Engineer: A cysteine in a loop, with several arginines around it, marks this site on an Spx/MgsR family RNA polymerase-binding regulatory protein from Aquisalimonas.

The target is: MVMLYGIRNCDTCRKALKWLESAGIEAGFHDFRRDGVPEARVQHWLQTLGAEQVISRRSPTWRKLGDADRARVDTAPVALVQEWPNLIRRPVLEDGGDVVVGFREAEYAERFGGGAA

The starting 94-residue minibinder is: SQFAKLEKKMSAMSDAEQAELESEARITLSEAKFLHGQYEAILAALRASPEAGSPKVKAQIDDTEFIVAYLDEIMMDMSLIIDVYKEIKRKAAQ

Modelled complex:
């Protein structure tokens, strides 16, 4: 039911997983580097939140891209992030139909009702 | 997947080459983790500064955020190497 997408060894993803575990929230995890970047999920996130929220333009990976690749955010964003998964803001939480990007403890606590007993 | 691609590449290396690469990755990971923590503390201090809204401190925050992101990418890449090495050795122990 709850799914996290990201890179398991990423510091922010580890914090989110640890918080969910400590809150007793059962969640699956999809690792972009082990399991691939799922086209249908990324398309959904882009449609729901827009590229500004899904694709990081402040990351080291973004800064390495040439102008032609940066322009692909508008023309072929799914293919772009499949080639460079680090561009996807991490983690992506799916909870039912809702999509949340990034990990902030207060936001997770609000969503899951404080989590801790 | 990046894991599978790296596994194929590393499996073609000798045992000694694999062990050296893993050893170097662990050293780099340890150093990156230390620096990451140091720069996160600097970032927190800059954000808490009364002058955080000034152009100078905003530029320092931006530079520090980039350094933290760069260290995070190094940590993720080194961890991938270590995890792939573990998988190769796990399969070899069969």

Analyst: That cysteine is the target's C10. The binder lays helix 3 across it, while its N-terminus meets target R33 and R34. All structures and binding effects here are computed, and only experiments could confirm them.

Engineer: Each mutant builds on the template, the best binder so far. What does Y70→L/S79→Y do?

Analyst: It is predicted to strengthen binding and becomes the template. Both positions lie in helix 3 and keep their partners, 70 against target P60 and 79 against target N9. Leucine suits proline's nonpolar ring, and tyrosine may cover more of N9 than serine, but their contributions can't be separated.

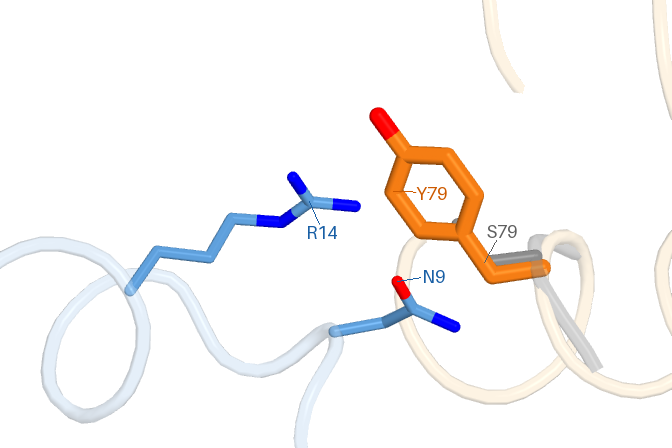
S79→Y beside target N9 and R14, with the old side chain gray, the new one orange and target residues blue. Throughout, dashed lines are the polar contacts of just the one model drawn; some don't hold up in repeat predictions, and the text doesn't count them.

Engineer: And A69→F/M76→F, in the same helix?

Analyst: A large predicted loss, with no reliable placement of the binder. In the template, A69 rests on target P60, while M76 nestles against target I7, C10 and R90. Either spot may lack room for a rigid ring.

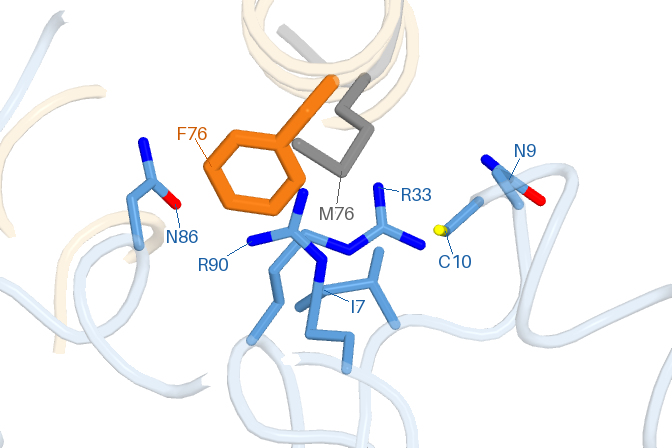
M76→F among target I7, C10, R33 and R90.

Engineer: What about D72→R/M76→L?

Analyst: Predicted binding is essentially unchanged, so the template stays. In helix 3, D72 hydrogen-bonds to the target's D11 backbone and pairs with its R90, whereas arginine finds no lasting partner here. L76 keeps target I7 and C10, trading R90 for N9.

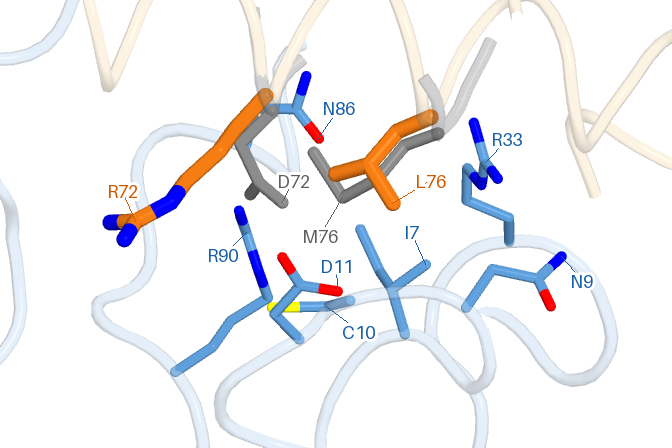
M76→L and D72→R near target I7, C10, D11 and R90.

Engineer: Suppose it's Q2→D/D72→R.

Analyst: The calculation shows no real preference. In helix 1, D2 adds a salt bridge to target R33, and R72 now touches target C10 and pairs with D11. Possibly offsetting this, D72's bonds are gone, and binder M76 and L80 lose contacts with R33.

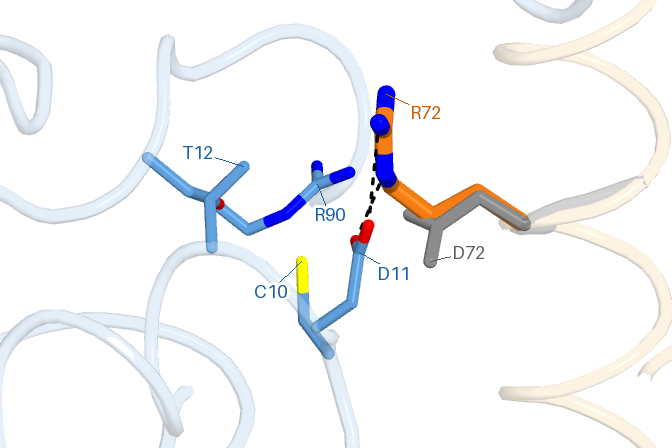
D72→R with target C10, D11 and R90.

Engineer: How does F3→W/L80→I fare?

Analyst: It underperforms in silico. Position 3, in helix 1, still bonds to the target's R33 backbone and leans on R34. Position 80, in helix 3, still touches R33. The contacts don't explain the drop.

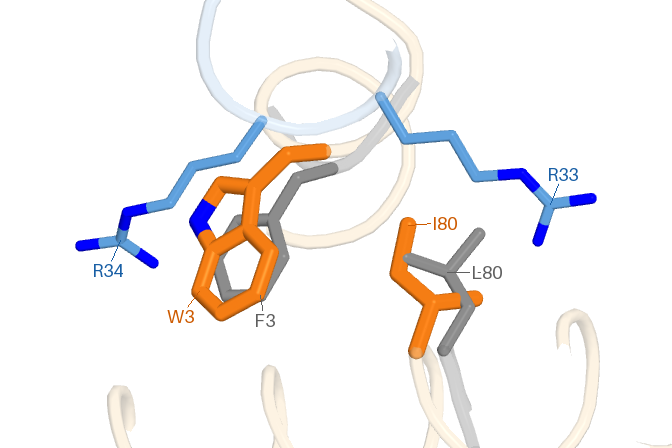
F3→W and L80→I beside target R33 and R34.

Engineer: And D62→A/M76→Q?

Analyst: Neither a gain nor a loss is predicted, and the template stands. Alanine removes a salt bridge from helix 3 to target R58, while Q76 retains target I7 and C10 but not R90. Elsewhere, binder Q2 and H36 gain hydrogen bonds as D72 and D83 lose polar contacts, so the changes may cancel.

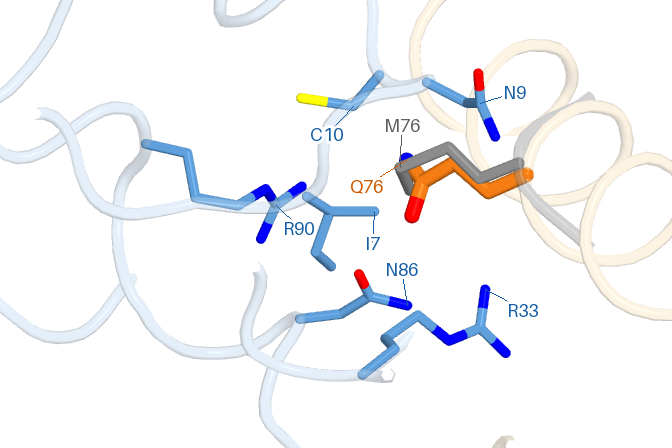
M76→Q near target I7, C10 and R90.

Engineer: What happens with S1→T/Y79→S?

Analyst: That is predicted to weaken binding. The N-terminal residue still touches target R34, and position 79 still touches target N9. Losing tyrosine's broad surface is a plausible cause, though threonine could contribute.

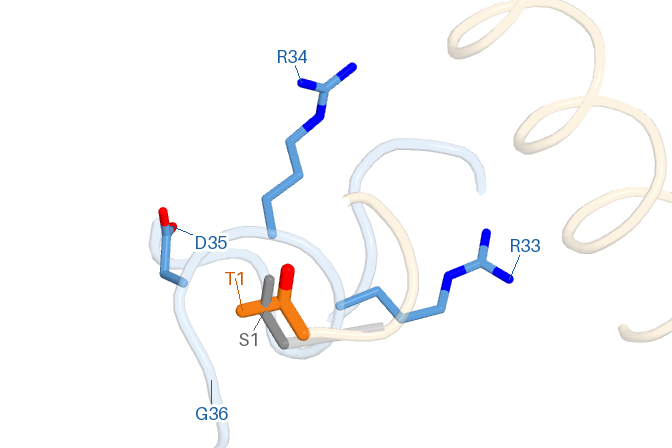
S1→T beside target R33, R34 and G36.

Engineer: How about D72→R/M75→Y?

Analyst: This mutant outperforms the template in silico and replaces it. M75, in helix 3, had no stable partner, but tyrosine hydrogen-bonds to target D11, including its backbone. R72 gives up target R90, touches C10 and forms a salt bridge with D11. Since D72→R came out level in two other pairings, I suspect the tyrosine or the combination.

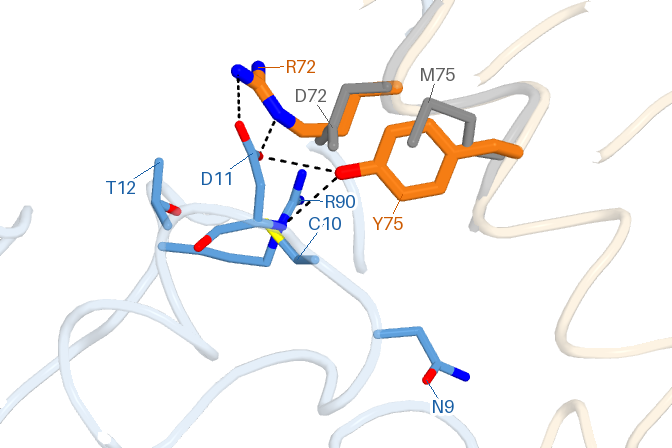
D72→R and M75→Y around target C10, D11 and R90.

Engineer: What comes of F3→E/F66→W?

Analyst: The calculation disfavors it. E3 keeps phenylalanine's contacts without forming a salt bridge. In helix 3, F66 spans target P60 and R63, but tryptophan reaches only R63, perhaps fitting the proline poorly. Binder Q2 and D83 also lose polar contacts with target R33 and R34, respectively.

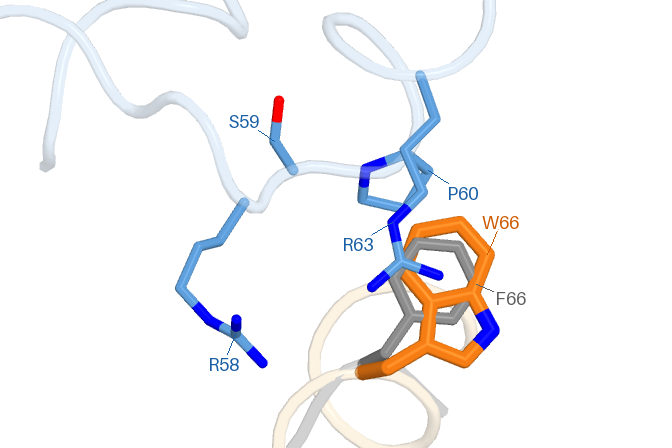
F66→W near target P60 and R63.

Engineer: And F66→M/D77→Y?

Analyst: It is strongly disfavored, and the calculation can't settle on a bound arrangement. The mutant removes both the ring against target P60 and R63 and the helix 3 acid that pairs with target R33. Either could matter.

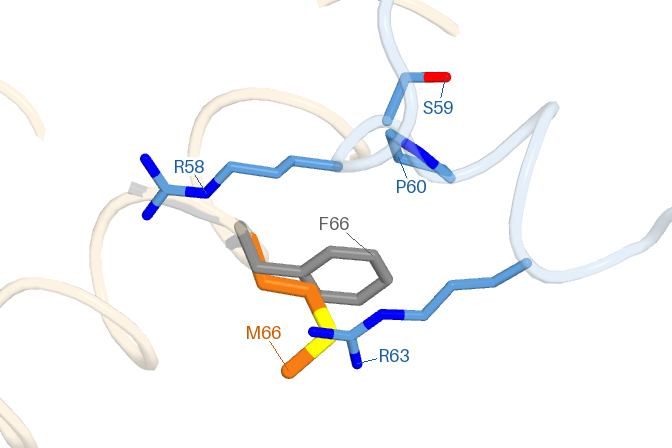
F66→M near target P60 and R63, with the mutant overlaid on the template's pose.

Engineer: What does R72→N/Y75→K give?

Analyst: A predicted loss. N72 only grazes target D11, and K75 replaces tyrosine's hydrogen bonds with a salt bridge to it. One flexible lysine apparently can't do the work of the arginine and tyrosine together.

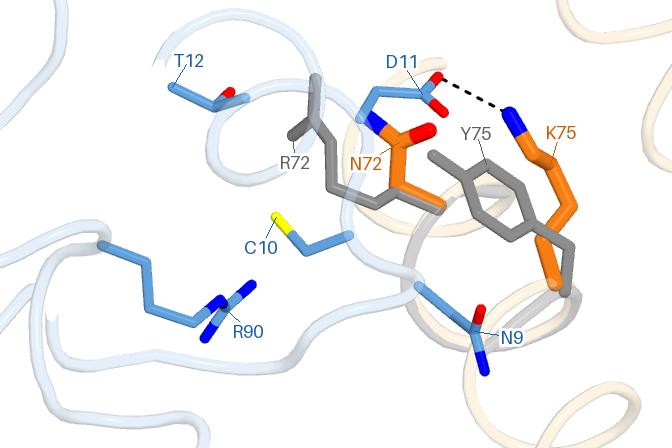
R72→N and Y75→K around target C10 and D11.

Engineer: How does Q2→E/M76→L compare?

Analyst: It is favored by the calculation, and both substitutions enter the template. E2 keeps its backbone bond to target R33 and swaps a further hydrogen bond for a salt bridge. L76 fits against target I7, N9 and C10, releasing R90. Binder E73 gains a bond to the target's T61 backbone, although R72 leaves C10 and nears the like-charged R90. Neither substitution can be credited alone.

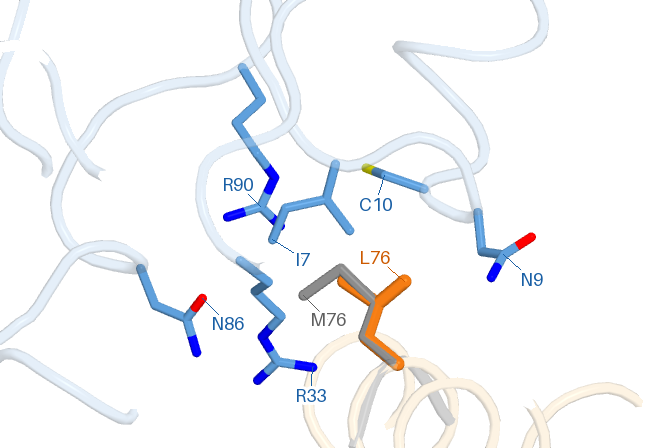
M76→L among target I7, N9, C10 and R90.

Engineer: What about F66→W/Y79→S?

Analyst: Binding is predicted to weaken. Tryptophan again loses target P60, and serine offers target N9 less surface. Each has now appeared in two losing mutants, which is suggestive without isolating either.

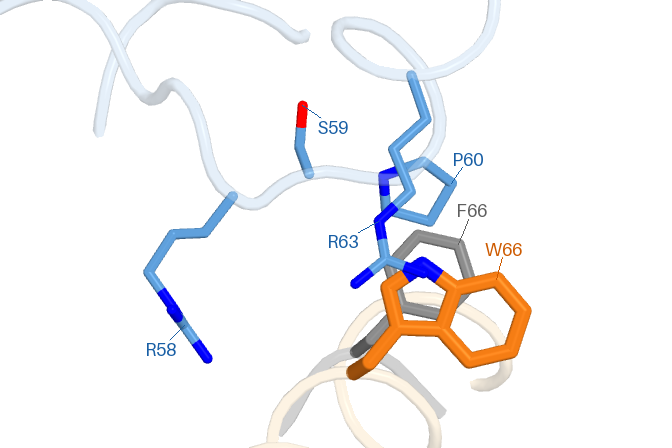
F66→W beside target P60 and R63.

Engineer: And E65→Q/Y75→R?

Analyst: Here the predicted loss is large. Neutralizing E65, in helix 3, breaks its salt bridge with target R58. R75 pairs with target D11, but tyrosine's hydrogen bonds vanish, as does binder R72's bridge to D11. The two arginines may compete for one acid.

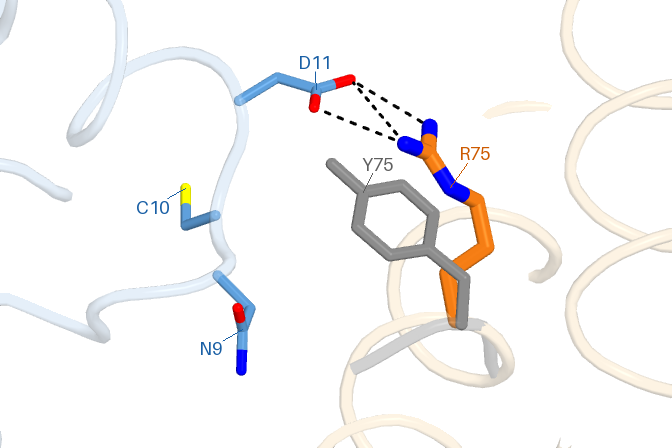
Y75→R near target N9, C10 and D11.

Engineer: Where does E2→V/H36→Y land?

Analyst: It underperforms the template in silico. In helix 2, H36 only brushed target D11, and tyrosine now hydrogen-bonds to it. Valine keeps the backbone bond to target R33 but forfeits the salt bridge, which may outweigh that addition.

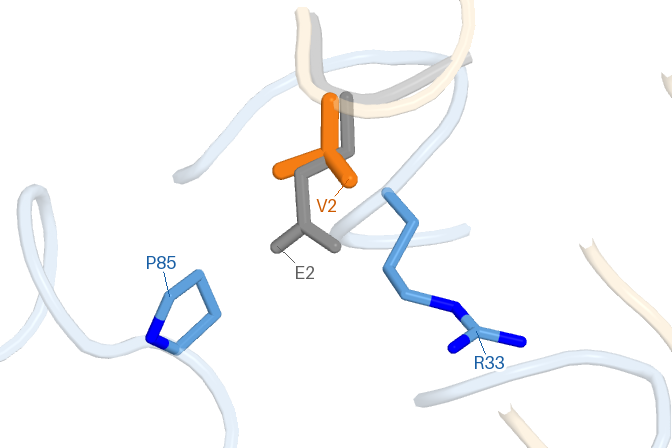
E2→V with target R33 and P85.

Engineer: What does E40→Q/L76→F do?

Analyst: It is predicted to weaken binding sharply. Q40 removes a helix 2 negative charge near target D11, which ought to ease repulsion. F76 keeps leucine's partners, but binder Y75 loses its bond to the D11 backbone and D83 its bond to target N9. The ring may wedge helix 3 out of place, consistent with the earlier F76 mutant.

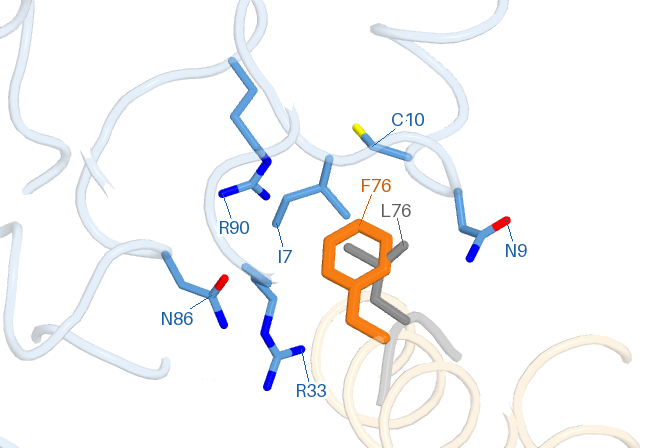
L76→F among target I7, N9, C10 and R33.

Engineer: Which design is best overall?

Analyst: The template carrying Q2→E/Y70→L/D72→R/M75→Y/M76→L/S79→Y. It far outperforms the start in silico, with a confidently modelled interface.

Its sequence is: SEFAKLEKKMSAMSDAEQAELESEARITLSEAKFLHGQYEAILAALRASPEAGSPKVKAQIDDTEFIVALLREIYLDMYLIIDVYKEIKRKAAQ

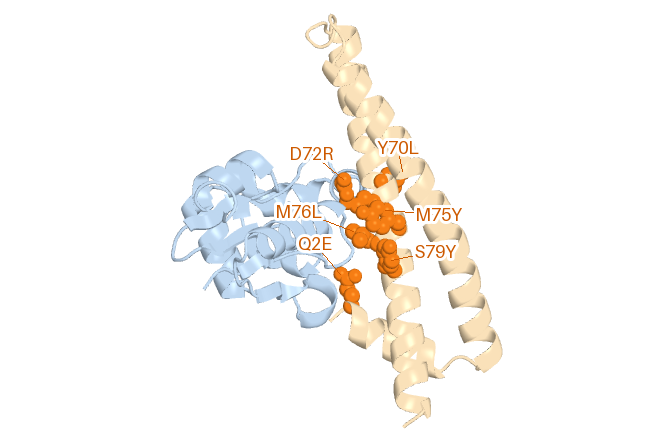
The final complex, with the target pale blue, the binder pale orange and side chains that differ from the start as orange spheres.

Engineer: So what does this target want from a binder?

Analyst: The predictions favor acids facing its arginines: binder E2 and D77 at R33, and E65 at R58, where D62 seems more dispensable. Binder positions 2 and 3 also hold the R33 backbone, with F3 resting on R34. Target D11 is best served by binder Y75 alongside R72, and target N9 by Y79 and D83. Target P60 takes nonpolar cover from binder F66, A69 and L70, while E73 bonds to neighboring T61. Against target I7 and C10, binder position 76 suits a medium, nonaromatic side chain such as leucine.

Since substitutions came in pairs, the cautions are inferences. The predictions argue against phenylalanine at 76, tryptophan at 66, serine at 79, a basic residue replacing Y75, and removing the acids at 2, 65 or 77.